An antibody approaching this site on the UPF0122 protein KHZ95_06145, from Eubacteriales, faces a mixed chemical problem. The target's N-terminal segment presents charged side chains, greasy ones and backbone polar groups within a few residues of each other, and the neighbouring helices scatter hydrophobic patches among acids and amides. A binder has to cover the nonpolar surface while finding partners for the polar groups it buries.

The target sequence is MDKIYHITLLLDFYGELLTEKQRSVMSSYYFDDYSLNEIAEEHSITRQAVQDMIKRTEKLLNQYEEKLMLVDKYLNRKNKVDMALNEIDALINEGNDKLLQVRSLVSGILD

The starting antibody Fv is VH: QVQLQHSGGGLEQPGGSLRISCAASGFTFSDDTMSWVRQAPGKGLQWVSTISPSRRGTHYADSVRGRFTVSRDTSKNMVYLQMNSLRVEDTALYYCVKIYGFILFWGQGTLVTVSS VL: DIQMTQSPATLSVSPGETVTLSCRASQSVASVLAWYRHKAGQAPMILVSGASIRASGAPARFSGSGYGTEFTLTITSLQSEDFAVYYCLQSYDPPLTFGQGTKVEVK

The predicted pose of the binder on its target:
């Protein structure tokens, strides 16, 4: 997992704790891949102000995660589910079709 | 258990080309990040290149940018490093490093030797 | 680039002791932090990844902890094979960066 993917998860879990402007700037940068200059133009602020807001918001999101660990817990569950599905798929490929229902239940843990 | 199998190393002349590869066995992950790291004789580890599923795509160390190309075949769970315009200082043991979630998997490496 | 700083540089201890090694990142790497052991003439051995998850094949005496910028590796009951150099590395934001190492040596 790289920083971009991690920040998108932090935004998914904690985005409602941000101001609308923080959420808009972070979404433009991390989801929509806008440059700092493009975001600055859109919000009528300087490139440096955009960069500073992104840095402060990243720090805030990491402070929430350090206390709550919601993303870390999700990724640990996802890793375990992915490992289980990999083993189940191997058995299905060997012809054990009874595992199709088990696969559906296991994949649903992350919903 | 994930294991990383390297191939494609060997001896090459300066200016030559070589492609090394890394295959993951065990788990198949479509969303992982893969990095190439190398260790020259008597030196520490040096980052070479990263390929990730994020929109940032590929990244290269300055020493290899323009000469090396990292790529992946997700259907085969393979990562490649195409090394062109090889130099003597590229001589190293090359490792692939796979990152999924927070978990890191490390290959055993393949030797690339560049000499006249 | 994220700078990784290890302490101490060298640790002189006896077999059977418990030791704690430290690694500090210049900015948050979340939990994307690994520890490896390196012995001369051998490939690096991953001991811990995800800050606290013991790698497959790593002895149970190794444990890691930390989040963000501060991380530790603890080795309980040191064995003869544990006298080596230990490194942390972050793979959160390219380039991957490595600590300078902590040498654990016999007293």
């Amino acid at each position: 997992m790289d920083k971009i993917y991690h920040i998108t998860l932090l935004l998914d879990f904690y985005g409602e704790l941000l101001t609308e402007k923080q959420r808009s700037v972070m979404s433009s940068y991390y989801f929509d891949d806008y440059s700092l200059n493009e975001i600055a133009e859109e919000h009528s602020i300087t490139r440096q102000a955009v960069q500073d807001m992104i840095k402060r918001t990243e720090k805030l999101l990491n402070q929430y995660e350090e206390k709550l660990m919601l993303v870390d817990k999700y990724l640990n569950r996802k890793n375990k589910v992915d490992m289980a599905l990999n083993e189940i798929d191997a058995l299905i490929n060997e012809g054990n079709d009874k595992l199709l229902q088990v696969r559906s239940l296991v994949s649903g843990i992350l919903d | 258990q994930v294991q990383l199998q390297h191939s494609g190393g060997g001896l090459e002349q300066p200016g030559g080309s070589l492609r090394i590869s890394c295959a993951a066995s065990g788990f198949t992950f479509s969303d992982d990040t893969m990095s190439w790291v190398r260790q020259a004789p008597g030196k520490g580890l040096q980052w070479v290149s990263t390929i990730s599923p994020s929109r940032r795509g590929t990244h290269y160390a300055d020493s290899v940018r323009g000469r090396f190309t990292v790529s992946r075949d997700t259907s085969k769970n393979m990562v490649y490093l195409q090394m062109n315009s090889l130099r003597v200082e590229d001589t190293a043991l090359y490792y692939c490093v796979k990152i999924y979630g927070f978990i890191l998997f490390w290959g055993q490496g393949t030797l690339v030797t560049v000499s006249s | 680039d994220i700078q990784m700083t290890q302490s101490p540089a060298t640790l002189s201890v006896s077999p059977g002791e418990t030791v704690t090694l430290s690694c500090r990142a210049s900015q948050s790497v979340a939990s994307v932090l690994a520890w490896y052991r390196h012995k001369a003439g051998q490939a690096p051995m991953i001991l811990v990844s995800g800050a606290s998850i013991r790698a497959s094949g790593a002895p149970a005496r190794f444990s890691g902890s930390g989040y963000g910028t501060e991380f530790t590796l603890t080795i309980t009951s040191l064995q003869s094979e544990d006298f080596a150099v230990y490194y942390c590395l972050q793979s959160y934001d390219p380039p991957l960066t490595f600590g300078q190492g902590t040498k654990v040596e016999v007293k």

Every structure here is predicted, and every binding outcome is computed from those predictions rather than measured. Numbering runs sequentially along each chain, with no antibody scheme applied. Binder residues are marked heavy or light, and unmarked residues belong to the target. Each variant is built on, and compared with, the best design so far, which I call the template.

In the starting model, heavy CDR-H2 sits by D2, I4 and D33. In CDR-H3, heavy G101 makes a backbone hydrogen bond with M1, while heavy F102 lies against M1, H6, D72 and L75. Light Y92 meets K3 and H6, and the framework residue light Y67 reaches N62, E65, E66 and M69.

Computed against the template, heavy R55→F/G101→F is negative for binding. Heavy F55 keeps the arginine's contact with D33 and adds I4. Heavy F101 preserves the backbone bond to M1 and spreads onto Y5, L75 and K78. However, heavy F102 trades H6 for N76, and light Y67 loses its hydrogen bond to N62. The added bulk may shift the fit enough to cancel what it gains.

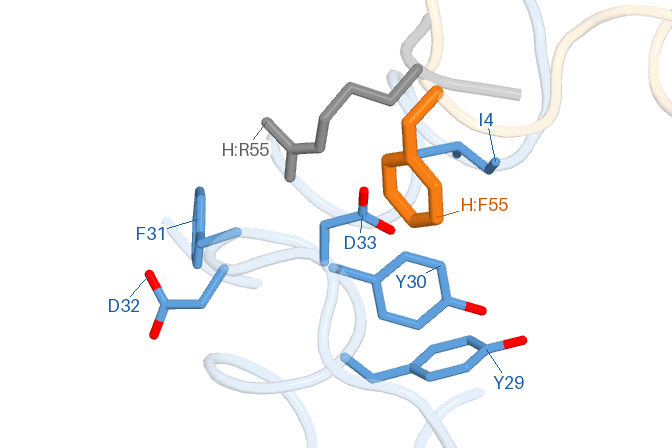
Heavy R55→F beside target I4, Y29, Y30 and D33, with the old side chain gray, the new one orange and the target's residues blue. The close-ups each come from a single predicted structure, whose polar contacts are dashed; only those that persist from model to model count as bonds in the text.

The heavy S52→R/light A30→N variant is predicted to bind less tightly than the template. Heavy S52, in CDR-H2, hydrogen-bonds to D2, and light A30, in CDR-L1, rests against H6. Arginine might seem a natural partner for D2, but the variant cannot be placed reliably on the target. Crowding at either small residue is plausible, though there are no new contacts to confirm it.

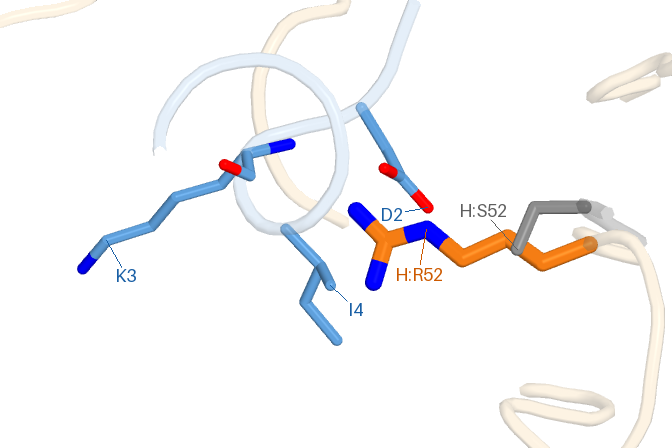
Heavy S52→R near target D2, K3 and I4, with the variant laid onto the template's pose.

When introduced, heavy R56→S/Y100→M has essentially no effect on predicted binding. Heavy S56 only grazes I4, which the arginine lay against, and heavy M100 finds no lasting partner in place of the tyrosine's hydrogen bonds to K78 and D82. Those contacts seem to contribute little in this setting. The template stays.

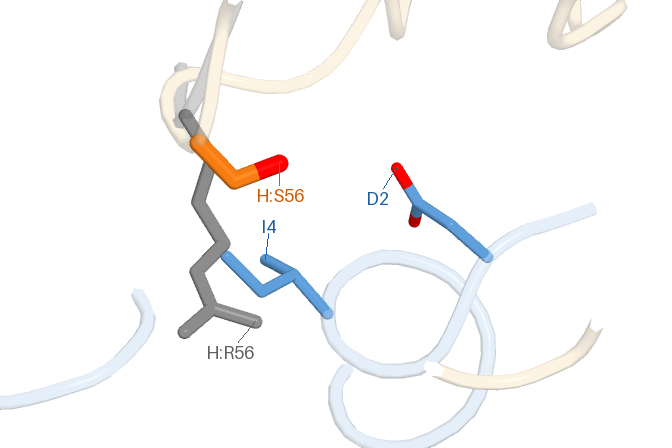
Heavy R56→S beside target D2 and I4.

With light P94→D/L96→Y in place, the target is predicted to be engaged better than by the template. Neither CDR-L3 position holds a steady contact beforehand, and afterwards light Y96 merely brushes D2. The larger changes are elsewhere: heavy R55 gains a hydrogen bond to the D33 backbone and a salt bridge to E38, and light V32 settles against M1, although heavy F102 leaves H6. I read this as an indirect adjustment of how the loops sit. Both edits go into the template.

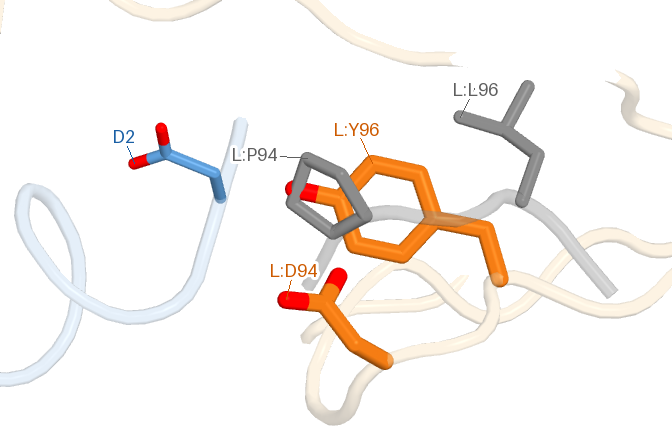
Light L96→Y and P94→D, shown with target D2.

Heavy R55→E/I99→E/light S91→K computes as strongly negative for binding, and no trustworthy complex emerges. In the template, heavy R55 pairs with D33 and E38, heavy I99 lightly touches M1, and light S91 hydrogen-bonds to the M1 backbone. A glutamate facing those acids should be repelled, but the other edits put charges near M1 and could matter as much.

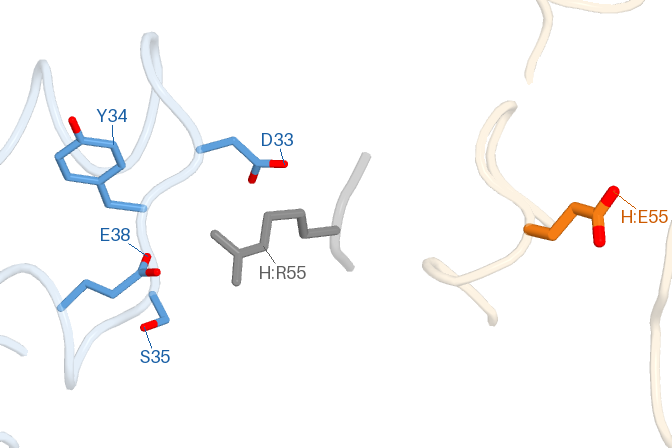
Heavy R55→E near target D33, Y34, S35 and E38, with the variant laid onto the template's pose.

The heavy R56→N/light I53→H/Y92→R variant is expected to bind far less tightly, and its placement is uncertain. Heavy R56 covers I4, light I53 in CDR-L2 lies across L75, N76 and N79, and light Y92 rests on K3 while hydrogen-bonding to N62. Since heavy 56 has already accepted serine, I suspect the light edits more: one makes a hydrophobic contact polar, and the other puts a positive charge beside K3.

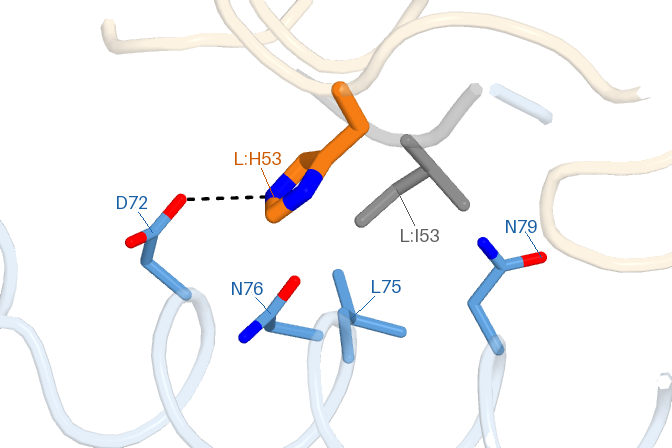
Light I53→H beside target D72, L75, N76 and N79.

Introducing light I53→F/Y96→V severely impairs predicted binding, again without a dependable pose. A flat ring may fit the surface at L75, N76 and N79 less well than a compact, branched isoleucine. Light Y96 has only a glancing contact with D2 to lose, but it arrived in a favorable variant, so its removal cannot be dismissed.

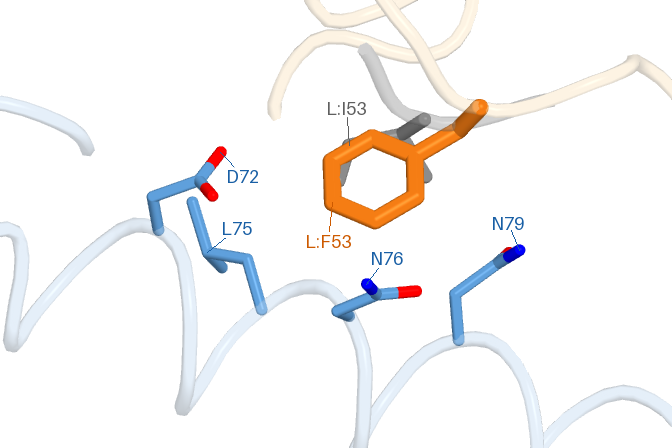
Light I53→F beside target D72, L75, N76 and N79.

With heavy I99→N/L104→I/light D93→E in place, modelled engagement is better than the template's. In CDR-H3, heavy N99 gives up a faint contact with M1 and heavy I104 picks one up. In CDR-L3, light E93 keeps the aspartate's salt bridge to K3, perhaps with an easier reach. The contacts change too little to explain the gain, and all three edits are carried forward together.

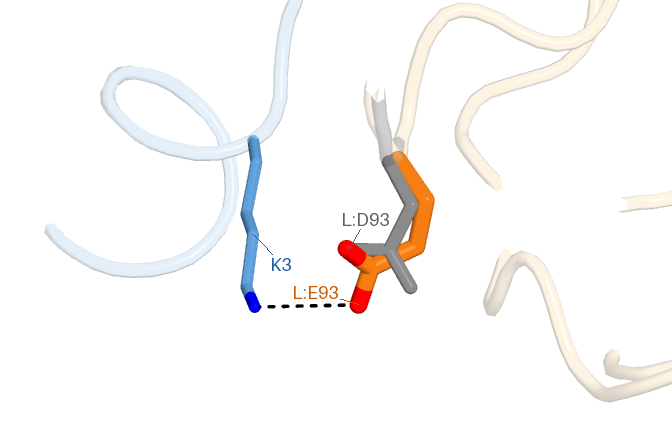
Light D93→E beside target K3.

Computed against this template, light V32→A/I53→A is strongly negative for binding, and the model no longer settles on a convincing complex. Light V32, in CDR-L1, sits among M1, D2 and H6, while light I53 covers L75, N76 and N79. Trimming both to methyl groups probably removes close packing from the N-terminal segment and the helix at once.

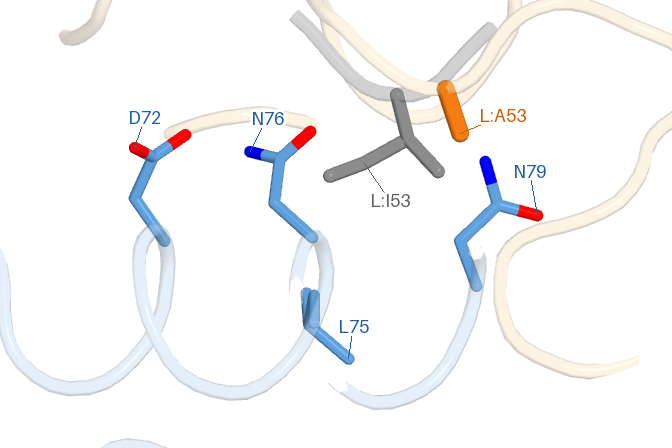
Light I53→A near target D72, L75, N76 and N79, with the variant laid onto the template's pose.

The heavy S54→N/light S52→P/Y96→R variant is predicted to bind much less tightly. Heavy N54 makes firmer contact with D33 than the serine does, and light R96 skims D2 just as the tyrosine does. The clearest local loss is in CDR-L2, where light S52 hydrogen-bonds to D72 and N76 and proline, having no donor, hardly meets them. The light chain also loses its bonds to the backbones of N62 and M1 and its salt bridge to K3, suggesting a wider disturbance.

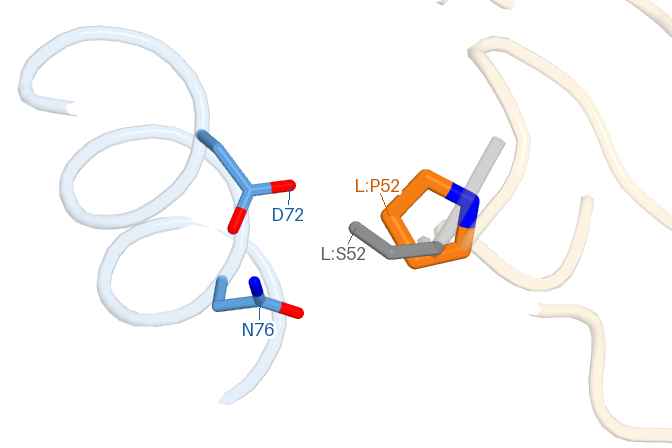
Light S52→P beside target D72 and N76.

When introduced, heavy F102→G/light V32→I greatly weakens predicted binding. Heavy F102 now lies against M1, Y5 and L75, whereas glycine keeps only a trace of the M1 contact. Light I32 retains the valine's partners and adds K3, yet the heavy G101 backbone bond, the light A30 contact with H6 and the light E93 salt bridge all disappear. An emptied hydrophobic site and a more flexible CDR-H3 could account for this, as could crowding by the isoleucine.

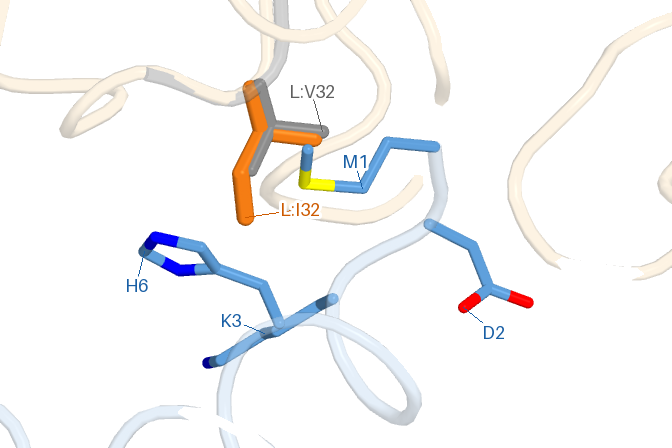
Light V32→I among target M1, D2, K3 and H6.

With heavy F102→L/light Y96→K in place, the target is computed to be engaged better. Heavy L102 keeps M1 and Y5 but lets go of L75. Light K96 has no steady contact, not even the tyrosine's slight one with D2, and light S91 loses its bond to the M1 backbone. These losses do not explain an improvement, but they suggest that heavy 102 can cover M1 and Y5 without an aromatic ring. Both edits join the template.

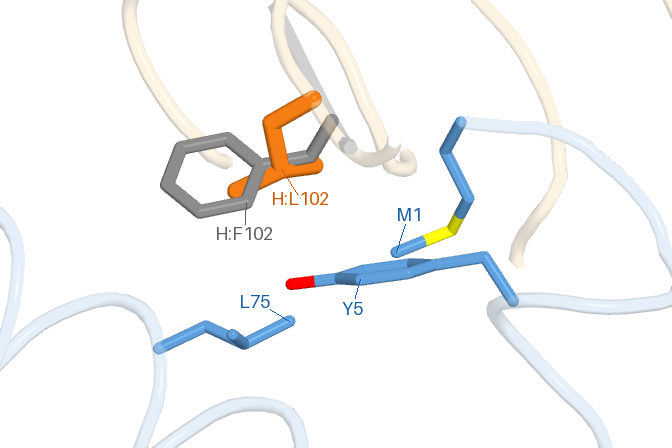
Heavy F102→L beside target M1, Y5 and L75.

Heavy G101→S/light A30→L computes as strongly negative for binding. Heavy S101 retains the backbone bond to M1 and adds contact with Y5, while light L30 meets N62 instead of the alanine's H6. Light Y67 loses its hydrogen bonds to N62, and light V32 comes away from D2. The leucine may be intruding where the tyrosine binds, although light Y67 also lost its hold on N62 in the earlier variant that enlarged heavy 101.

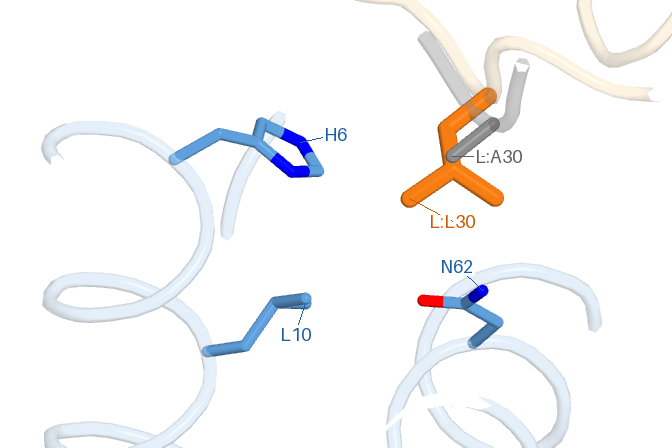
Light A30→L near target H6, L10 and N62.

The heavy S54→A/R56→W variant is expected to bind about as tightly as the template. By now heavy S54 hydrogen-bonds to D33, and heavy R56 covers I4, bonds to the Y29 backbone and forms a salt bridge with D33. The alanine makes no lasting contact, while the tryptophan lies against I4, Y29 and Y30. Aromatic packing seems to compensate for the lost polar network, and the template is kept.

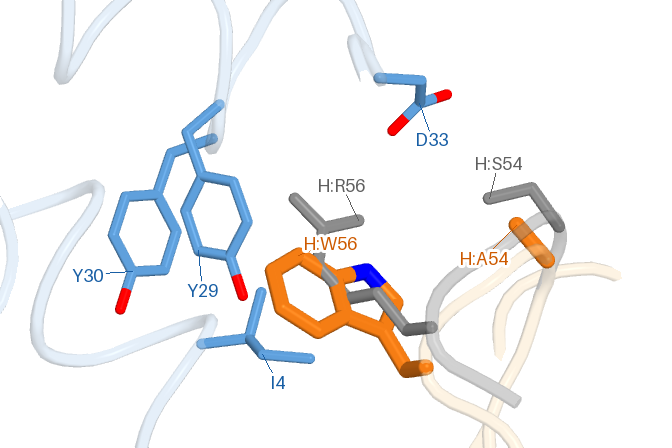
Heavy R56→W and S54→A near target I4, Y29, Y30 and D33.

Introducing heavy G101→K/light S31→D sharply impairs predicted binding and leaves the pose unresolved. Heavy G101 holds M1 through its backbone, and light S31, in CDR-L1, just brushes M1 and H6. Both edits bring charge close to the N-terminal segment, where burying it could be costly.

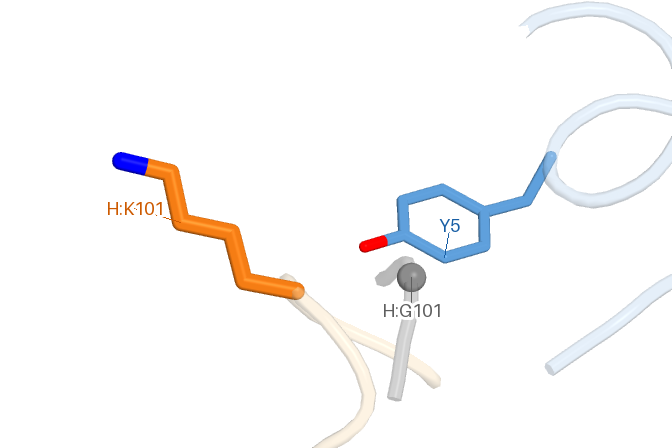
Heavy G101→K near target Y5, with the variant laid onto the template's pose.

With light S52→W/I53→F in place, modelled engagement is far worse than the template's. Light W52 lies against M69 and D72 and still hydrogen-bonds to D72, but loses the serine's bond to N76. Light F53 keeps L75 and N76 but not N79, and the backbone bond from light R54 to N79 goes too. Adjacent aromatic rings are probably too bulky for CDR-L2 to lie flush along this helix.

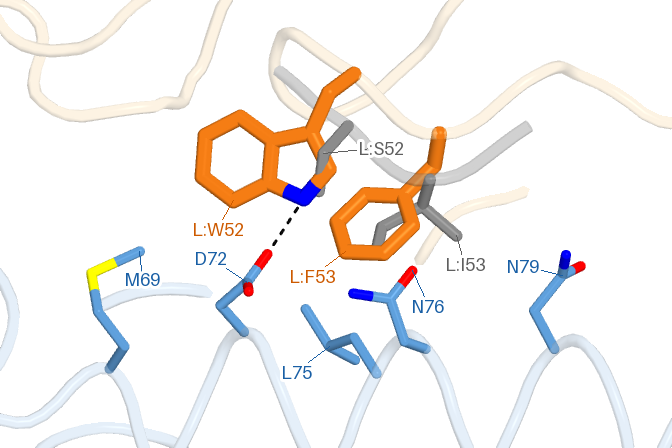
Light I53→F and S52→W along target M69, D72, L75, N76 and N79.

The best design overall is therefore the template carrying heavy I99→N/F102→L/L104→I and light D93→E/P94→D/L96→K. Its interface is modelled with confidence, and it is predicted to bind far better than the start.

Its sequences are VH: QVQLQHSGGGLEQPGGSLRISCAASGFTFSDDTMSWVRQAPGKGLQWVSTISPSRRGTHYADSVRGRFTVSRDTSKNMVYLQMNSLRVEDTALYYCVKNYGLIIFWGQGTLVTVSS VL: DIQMTQSPATLSVSPGETVTLSCRASQSVASVLAWYRHKAGQAPMILVSGASIRASGAPARFSGSGYGTEFTLTITSLQSEDFAVYYCLQSYEDPKTFGQGTKVEVK

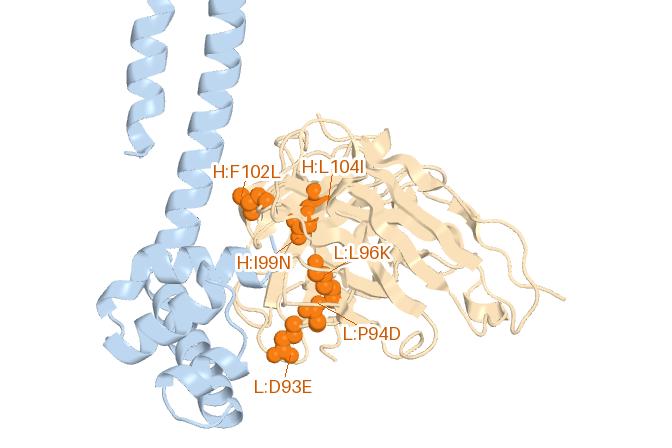
The whole final complex, with the target pale blue, the binder pale orange and the side chains that differ from the start as orange spheres.

What the predictions favor is a close fit around the target's N-terminal segment, supported along the neighbouring helices. Heavy G101 and light S91 pair with the backbones of M1 and K3, and light S49 also bonds to the M1 backbone. Around them, the preferred side chains are modest and hydrophobic: leucine at heavy 102 for M1 and Y5, valine at light 32 for M1, D2 and H6, and alanine at light 30 for H6. Along the helices, the models favor a small hydrogen-bonding serine at light 52 for D72 and N76, and a branched aliphatic at light 53 for L75, N76 and N79. Tyrosines at light 67 and 92, never edited and edited once respectively, hold N62. Arginine at heavy 55 suits the acidic region around D33.

Heavy 54, 56 and 100 appear more forgiving, and the gains come largely with edits in CDR-H3 and CDR-L3 that make little direct contact. The predictions argue against adding a side chain at heavy 101, enlarging light 30, stripping heavy 102, replacing light 52 or 53, or facing D33 and E38 with another acid. Because every variant combines edits, these preferences are inferences from recurring patterns, and none is isolated at a single position.